Nanobody variants against a bacterial methyltransferase domain-containing protein

The nanobody covered a largely helical surface of its target, a bacterial methyltransferase domain-containing protein, where alanines and leucines lay among acidic side chains and neighbouring loops. No experiment stands behind these structures or binding outcomes; all are computed predictions.

Target sequence: MDRKPEPELMDDEAQALAYAQADFSEAHDRFVALFTECFPGEPGSGVCLDLGCGPADVLVRFARAHPACRLDGVDGAPAMLALAECAVGAAHLQDRVRLIHGYLPGAELPGRDYDAVISNSLLHHLAVPAVLWETAKRYGRPGAALFVMDLLRPDTPARLDELVRRHAADAPSVLQRDFRNSLLAAYRPDEVKAQLEHAGLGSCRVSVISDRHWIAFGRL

Starting nanobody: QVQLQESGGGLVQAGGSLRLSCAASGYAISLYLMAWYRQAPGKEREFVAAILRDGGTGYADSVKGRFTISRDNAKNTVYLQMNSLKPEDTAVYYCAAAVRGFRRGFLYWGQGTQVTVSS

Predicted starting complex, target first:
Amino acid sequence: MDRKPEPELMDDEAQALAYAQADFSEAHDRFVALFTECFPGEPGSGVCLDLGCGPADVLVRFARAHPACRLDGVDGAPAMLALAECAVGAAHLQDRVRLIHGYLPGAELPGRDYDAVISNSLLHHLAVPAVLWETAKRYGRPGAALFVMDLLRPDTPARLDELVRRHAADAPSVLQRDFRNSLLAAYRPDEVKAQLEHAGLGSCRVSVISDRHWIAFGRL
Amino acid sequence: QVQLQESGGGLVQAGGSLRLSCAASGYAISLYLMAWYRQAPGKEREFVAAILRDGGTGYADSVKGRFTISRDNAKNTVYLQMNSLKPEDTAVYYCAAAVRGFRRGFLYWGQGTQVTVSS
Repeated sequence: MDRKPEPELMDDEAQALAYAQADFSEAHDRFVALFTECFPGEPGSGVCLDLGCGPADVLVRFARAHPACRLDGVDGAPAMLALAECAVGAAHLQDRVRLIHGYLPGAELPGRDYDAVISNSLLHHLAVPAVLWETAKRYGRPGAALFVMDLLRPDTPARLDELVRRHAADAPSVLQRDFRNSLLAAYRPDEVKAQLEHAGLGSCRVSVISDRHWIAFGRL
Repeated sequence: QVQLQESGGGLVQAGGSLRLSCAASGYAISLYLMAWYRQAPGKEREFVAAILRDGGTGYADSVKGRFTISRDNAKNTVYLQMNSLKPEDTAVYYCAAAVRGFRRGFLYWGQGTQVTVSS
């Protein structure tokens, strides 16, 4: 199936409240576990950049798993950063986590030469995926760890329907619709590999890790 | 949309205490991350305290150990107990409710309540 960008939706509060009740903890824990497997012992006491950190659930989990590292989380949405501030505060991570308001592309980040650049679920929102890869190259140090996880676009409408039934059957209808839209907007592993090659990151690997996710990882 | 109204502000001597309340209507506060922010004259609005949907709490370093956020779901109200107040705590205090939507978050503000701490 061809990629279909997510429609511009006028999310209302009731839809947001339904969405907010979804549990993403399994996928977010897996993100952190897979990073550790791909980059044993990293980032150590280094600095990690999280592109599109949202409400910081992945970022808090990552900070807990890597207690010596410092982290910068970037998101363009003030409401996401408010959620992130609260999560970081509740986790007692204010001394190691910095939150930065910035839209990609064009954001001017205060840090440079990050030891690791991570991103979860940002890429499928980007009509111009080069934004992610070029930002990672701009701010990561030479040889920095790059680790990105996102949804995998299914091959057929039947497969799409199966994934929605398998993973969202008990969710409110708005979450099922949103999951469907995200899967349709997702990139396939071969498309991601081509993106990496075009960005000069062709040594990076792309691996399918479940029926609905892939990871891209390697060195900047 | 959720509507928020703060109360309990006023004038207090340094070392004193105040309890702010944020009454919510429209939706249950248990569905939101609830927070307090403050804005002193000439300064940007800054984070003070938050209570997550699961009950976890967090605080700005400047208020840790002195302020306590809590909520009463039955009254649909969030509180900020402020102890050992200092002149630098003088600000308009805002209640906030936040929720993540599909592609973006939503952040709603009350109108604010003035807290003035005299030396």

Numbering is sequential along each chain and follows no antibody scheme. Every edit was made in the binder, on the best design so far, called the reference.

Trial 1. G58E changed a CDR2 glycine that grazed target G89 and A90, while F102R replaced a CDR3 residue that packed against target Y19 and D178 and hydrogen-bonded to D11 through its backbone. Predicted binding after these edits was greatly reduced. No reliable pose emerged, and neither edit could be blamed alone.

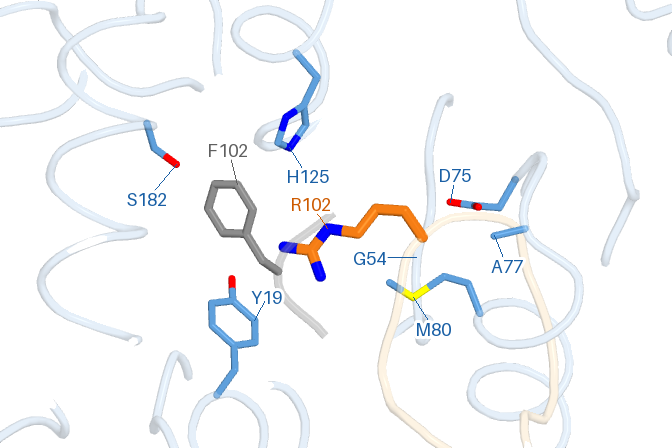
F102R laid onto the reference pose, with the old side chain gray, the new one orange, and target residues including Y19, H125 and S182 blue. Here and below, any dashes link polar atoms that lie close in one sampled model; the text goes by what most predictions agree on, which may be fewer bonds.

Trial 2. G56S altered a CDR2 residue that brushed target A90, and L107M a CDR3 residue resting on target A79 and A82. Compared with the reference, this binder showed a gain in predicted affinity, and both edits were carried forward. S56 still only brushed A90 and M107 kept A82, so the contacts did not explain the gain.

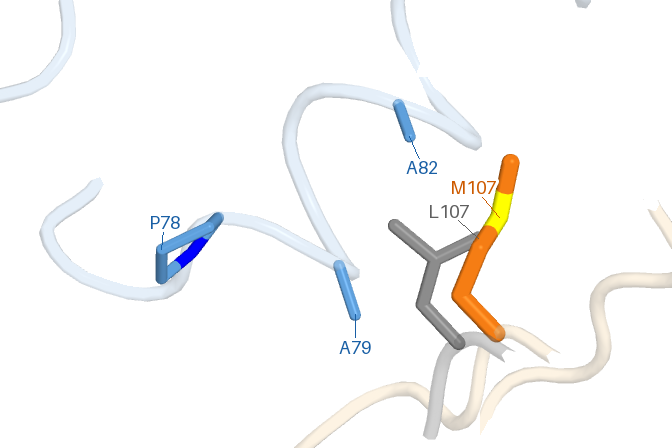
L107M beside target P78, A79 and A82.

Trial 3. R100M replaced the CDR3 arginine lying against target Y19, P55 and M80. The edit made modelled binding far weaker. The binder could not be placed with confidence, suggesting that a long, flexible side chain was not enough here.

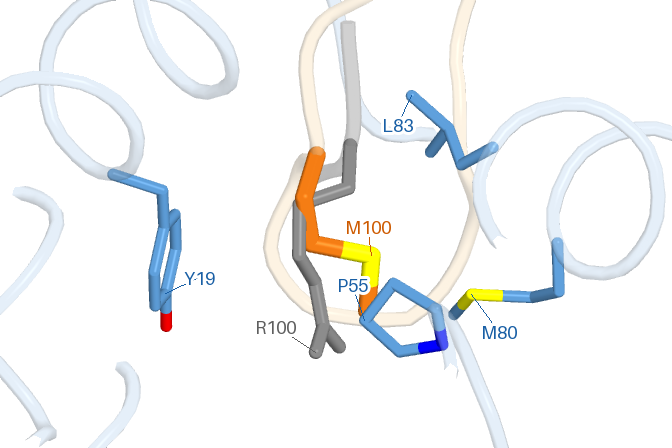
R100M beside target Y19, P55 and M80.

Trial 4. L31P changed a CDR1 leucine touching target L17, and R100Y replaced the arginine against target Y19, P55 and M80. Following these edits, the binder was predicted to bind much more weakly. Its pose was uncertain; proline may have distorted CDR1, but losing the arginine could have sufficed.

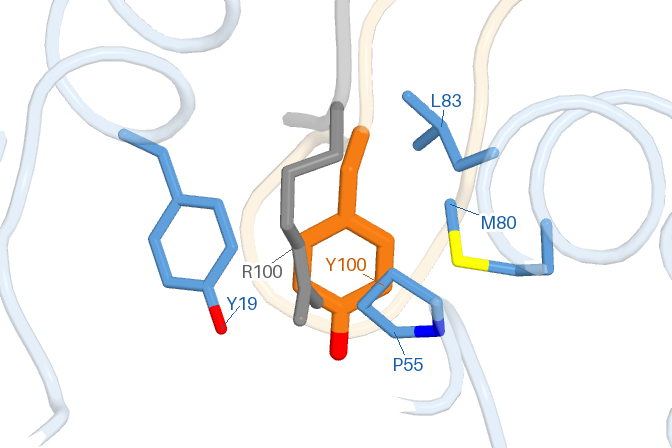
R100Y beside target Y19, P55 and M80.

Trial 5. R100F alone put an aromatic ring at the position that met target Y19, P55 and M80. Computed binding after the edit fell sharply. No dependable pose was found, and the ring presumably could not substitute for arginine's shape or charged tip.

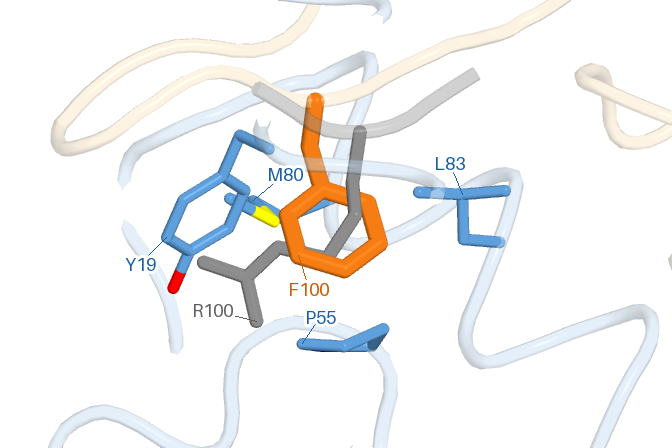
R100F beside target Y19, P55 and M80.

Trial 6. F102Y added a hydroxyl to a residue that, in this reference, contacted target E6, L9, Y19 and D178 and made a backbone hydrogen bond to D11. The variant showed essentially no change in predicted affinity and was not kept. Y102 retained D11 and Y19, hydrogen-bonded to target E6 and S182 and reached H125, but lost its packing on L9 and D178. Gains and losses may have cancelled.

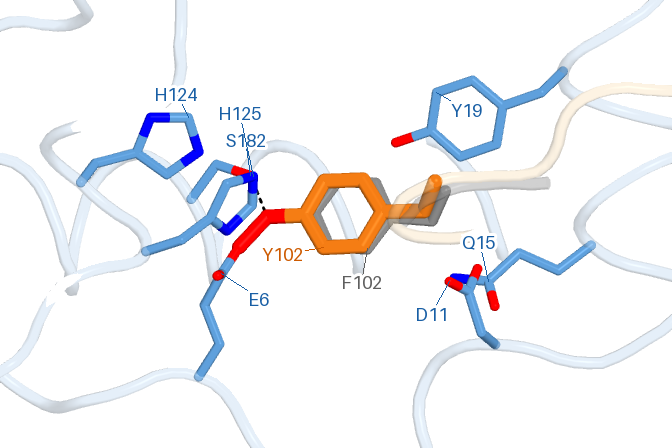
F102Y among target E6, Y19, H125 and S182.

Trial 7. R100I exchanged the arginine against target Y19, P55 and M80 for a branched hydrophobic residue. This made predicted binding far weaker. With no trustworthy pose again, the simplest inference was that the site needed arginine's reach, charge or hydrogen-bonding ability.

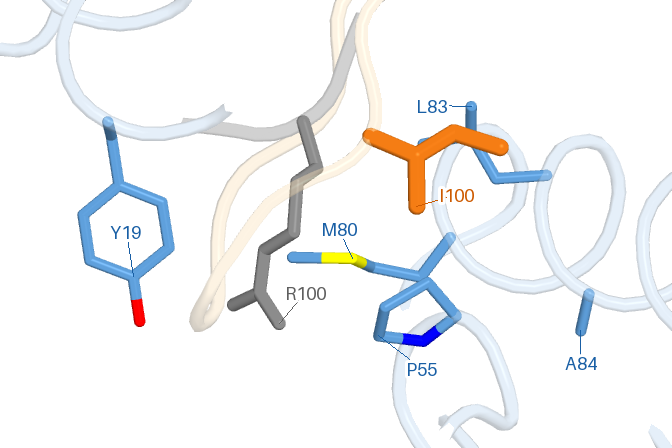
R100I laid onto the reference pose, near target Y19, P55 and M80.

Trial 8. G58K changed the glycine skimming target G89 and A90, and R104H a CDR3 arginine lightly touching target L9, D11 and M80. Following these edits, the binder was expected to bind much more weakly. Its placement was unresolved. Both variants at position 58 had fared badly, perhaps for lack of room, but each carried a second edit.

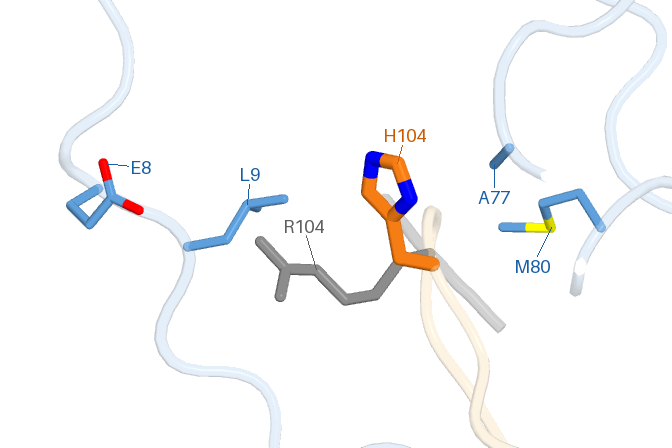
R104H laid onto the reference pose, near target E8, L9 and M80.

Trial 9. L52R replaced a CDR2 leucine resting on target A90, and R104K shortened the residue grazing target L9, D11 and M80. Modelled binding after the pair was greatly reduced. R52 still met A90 and K104 grazed only M80, while binder R53 and F102 lost packing on target Q21 and E6, respectively. A charge on the nonpolar patch around A90 was a plausible cost, though neither edit was isolated.

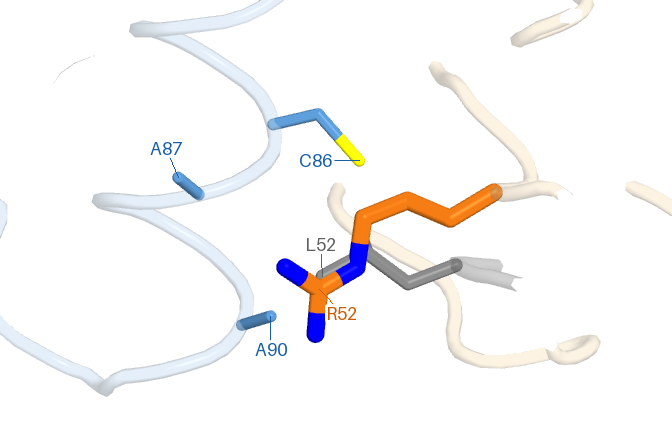
L52R beside target C86, A87 and A90.

Trial 10. G105L enlarged a CDR3 glycine in glancing contact with target A79, M80 and L83. Compared with the reference, the variant showed a large loss of predicted affinity. No convincing pose remained; leucine probably crowded the helix or disfavoured a loop shape that glycine allowed.

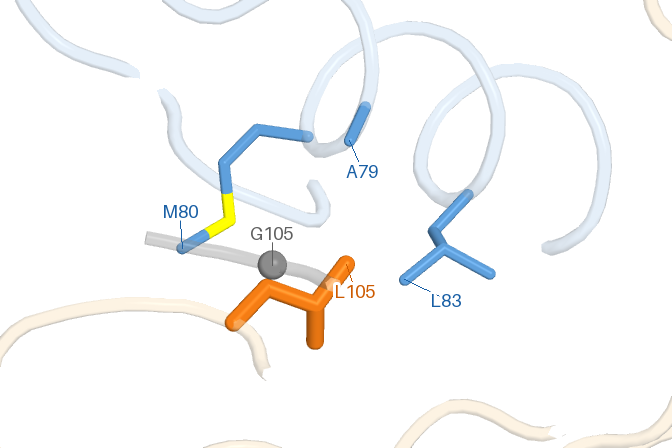
G105L beside target A79, M80 and L83.

Trial 11. R53Y replaced a CDR2 arginine that hydrogen-bonded to the backbone of target A20 and leaned on Q21, while G101I enlarged a CDR3 glycine brushing target D11, A16, Y19 and M80. Together they made computed binding weaker. Y53 hydrogen-bonded to Q21 and I101 grazed target L17, L175 and D178, but the pose shifted, and binder Q1, V2 and Y27 lost their contacts with target E13. Added bulk may have displaced the binder.

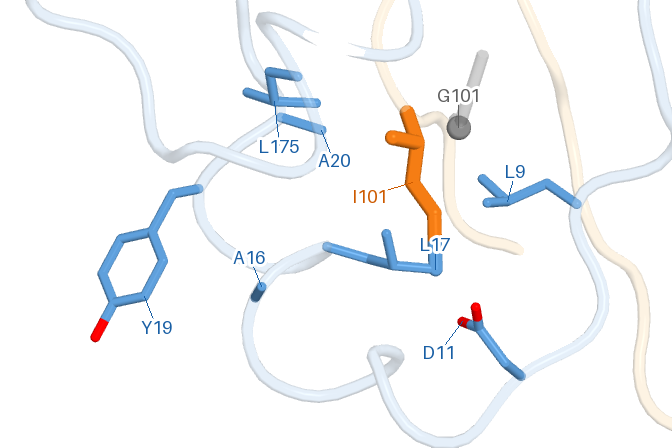
G101I among target D11, A16, Y19 and L175.

Trial 12. F102K replaced the ring against target E6, L9, Y19 and D178. Following the edit, the binder was predicted to bind more strongly and became the reference. K102 kept the backbone bond to target D11, formed a salt bridge with E6, packed against Y19, H125 and D178, and hydrogen-bonded to S182 and the D178 backbone. A slender, positive side chain apparently suited this acidic site. The arginine in trial 1 was also positive, but it was bulkier and came with G58E.

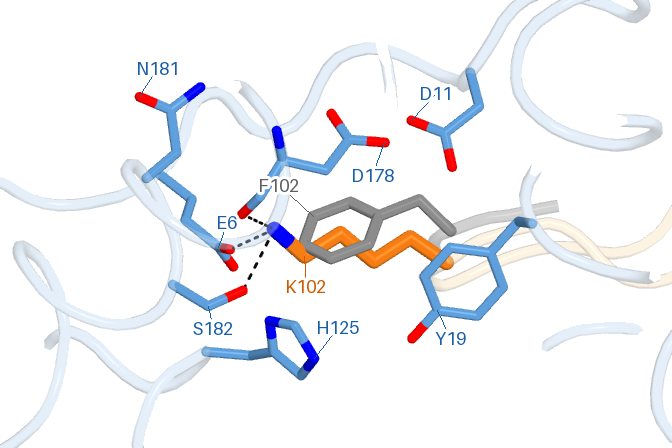
F102K among target E6, Y19, D178 and S182.

Trial 13. K102T removed the lysine reaching target E6, H125, D178 and S182, and Y108L a CDR3 tyrosine that packed against and hydrogen-bonded to target E13. Predicted binding after these edits dropped steeply. T102 hydrogen-bonded to target D11 and still met Y19 and D178, but the salt bridge was gone, and L108 scarcely reached E13. Either loss could have mattered.

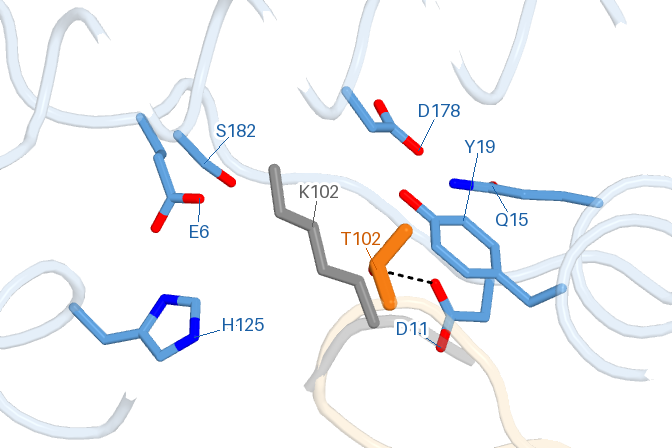
K102T among target E6, D11, Y19 and D178.

Trial 14. V99F enlarged a CDR3 valine sitting on target A16 and L17. Compared with the reference, this binder showed a gain in modelled affinity, and the edit was kept. F99 held both contacts and extended to target A20, while binder R53 gained a hydrogen bond to target Q21. Fuller coverage of this nonpolar helix face likely outweighed contacts lost by binder Y37 and F106.

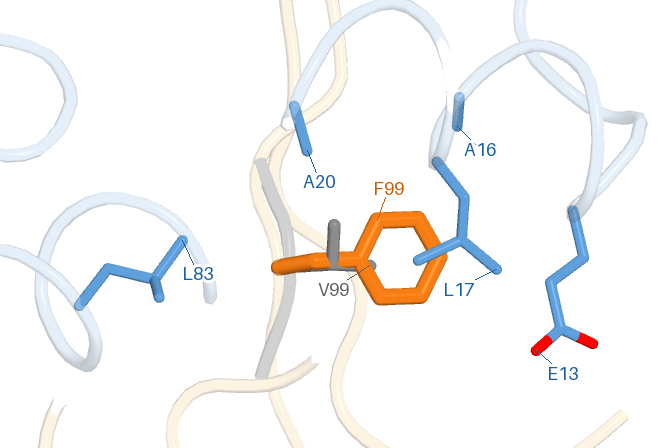
V99F beside target A16, L17 and A20.

Trial 15. M107L restored leucine where methionine rested on target A82. The edit made predicted binding little different, so methionine stayed. L107 only skimmed target A79 and A82, while binder Y37 regained a hydrogen bond to target E85. Either hydrophobic residue seemed acceptable in this background.

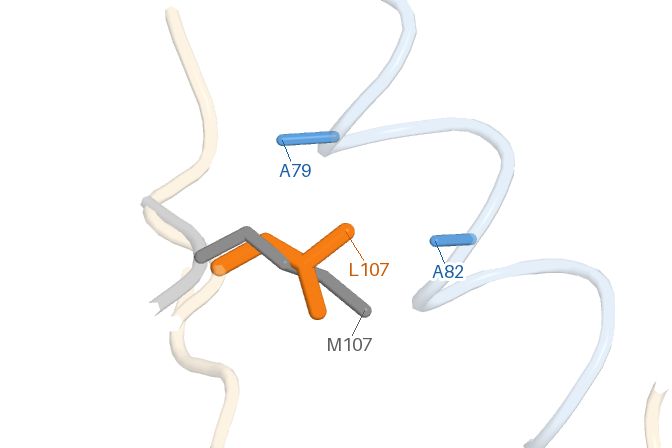
M107L beside target A79 and A82.

Trial 16. Y32F removed the hydroxyl from a CDR1 tyrosine lying on target L17. Following the edit, the binder was expected to bind about as strongly as before, and the reference stood. F32 kept the L17 contact, suggesting that the hydroxyl added little.

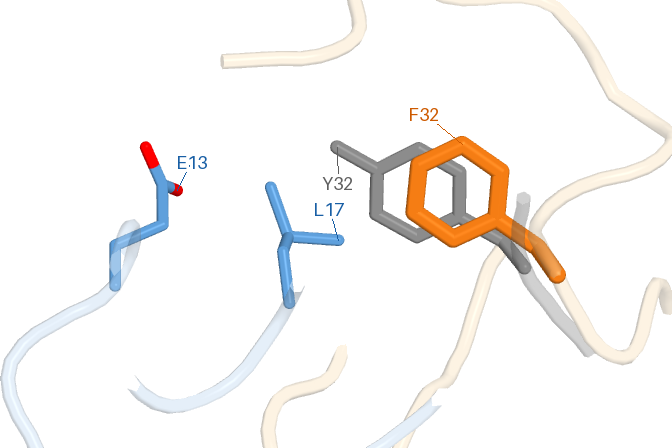
Y32F beside target E13 and L17.

The best design was that of trial 14. It carried G56S, V99F, F102K and L107M, and its predicted binding was far stronger than that of the start.

Final nanobody: QVQLQESGGGLVQAGGSLRLSCAASGYAISLYLMAWYRQAPGKEREFVAAILRDGSTGYADSVKGRFTISRDNAKNTVYLQMNSLKPEDTAVYYCAAAFRGKRRGFMYWGQGTQVTVSS

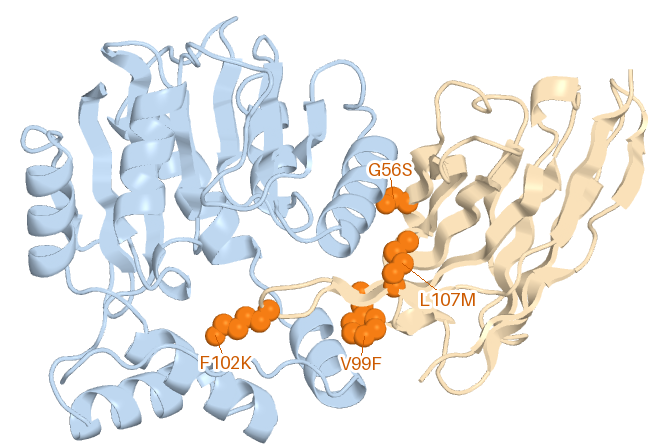
The whole final complex, with the target pale blue, the binder pale orange, and side chains differing from the start shown as orange spheres.

The predictions favoured an interface carried by CDR3: an aromatic ring at binder position 99 over target A16, L17 and A20; arginine at 100 against target Y19, P55 and M80; and lysine at 102, which in the final model formed salt bridges with target E6 and D178. Binder L33, F47, A50 and L52 supplied nonpolar cover around target C86, while position 32 accepted tyrosine or phenylalanine and 107 leucine or methionine. The predictions disfavoured hydrophobic or aromatic replacements for R100 and bulk at G105. Less certainly, because those edits came in pairs, they argued against charge at binder positions 52 and 58, proline at 31, bulk at 101, and replacing R53, R104 or Y108.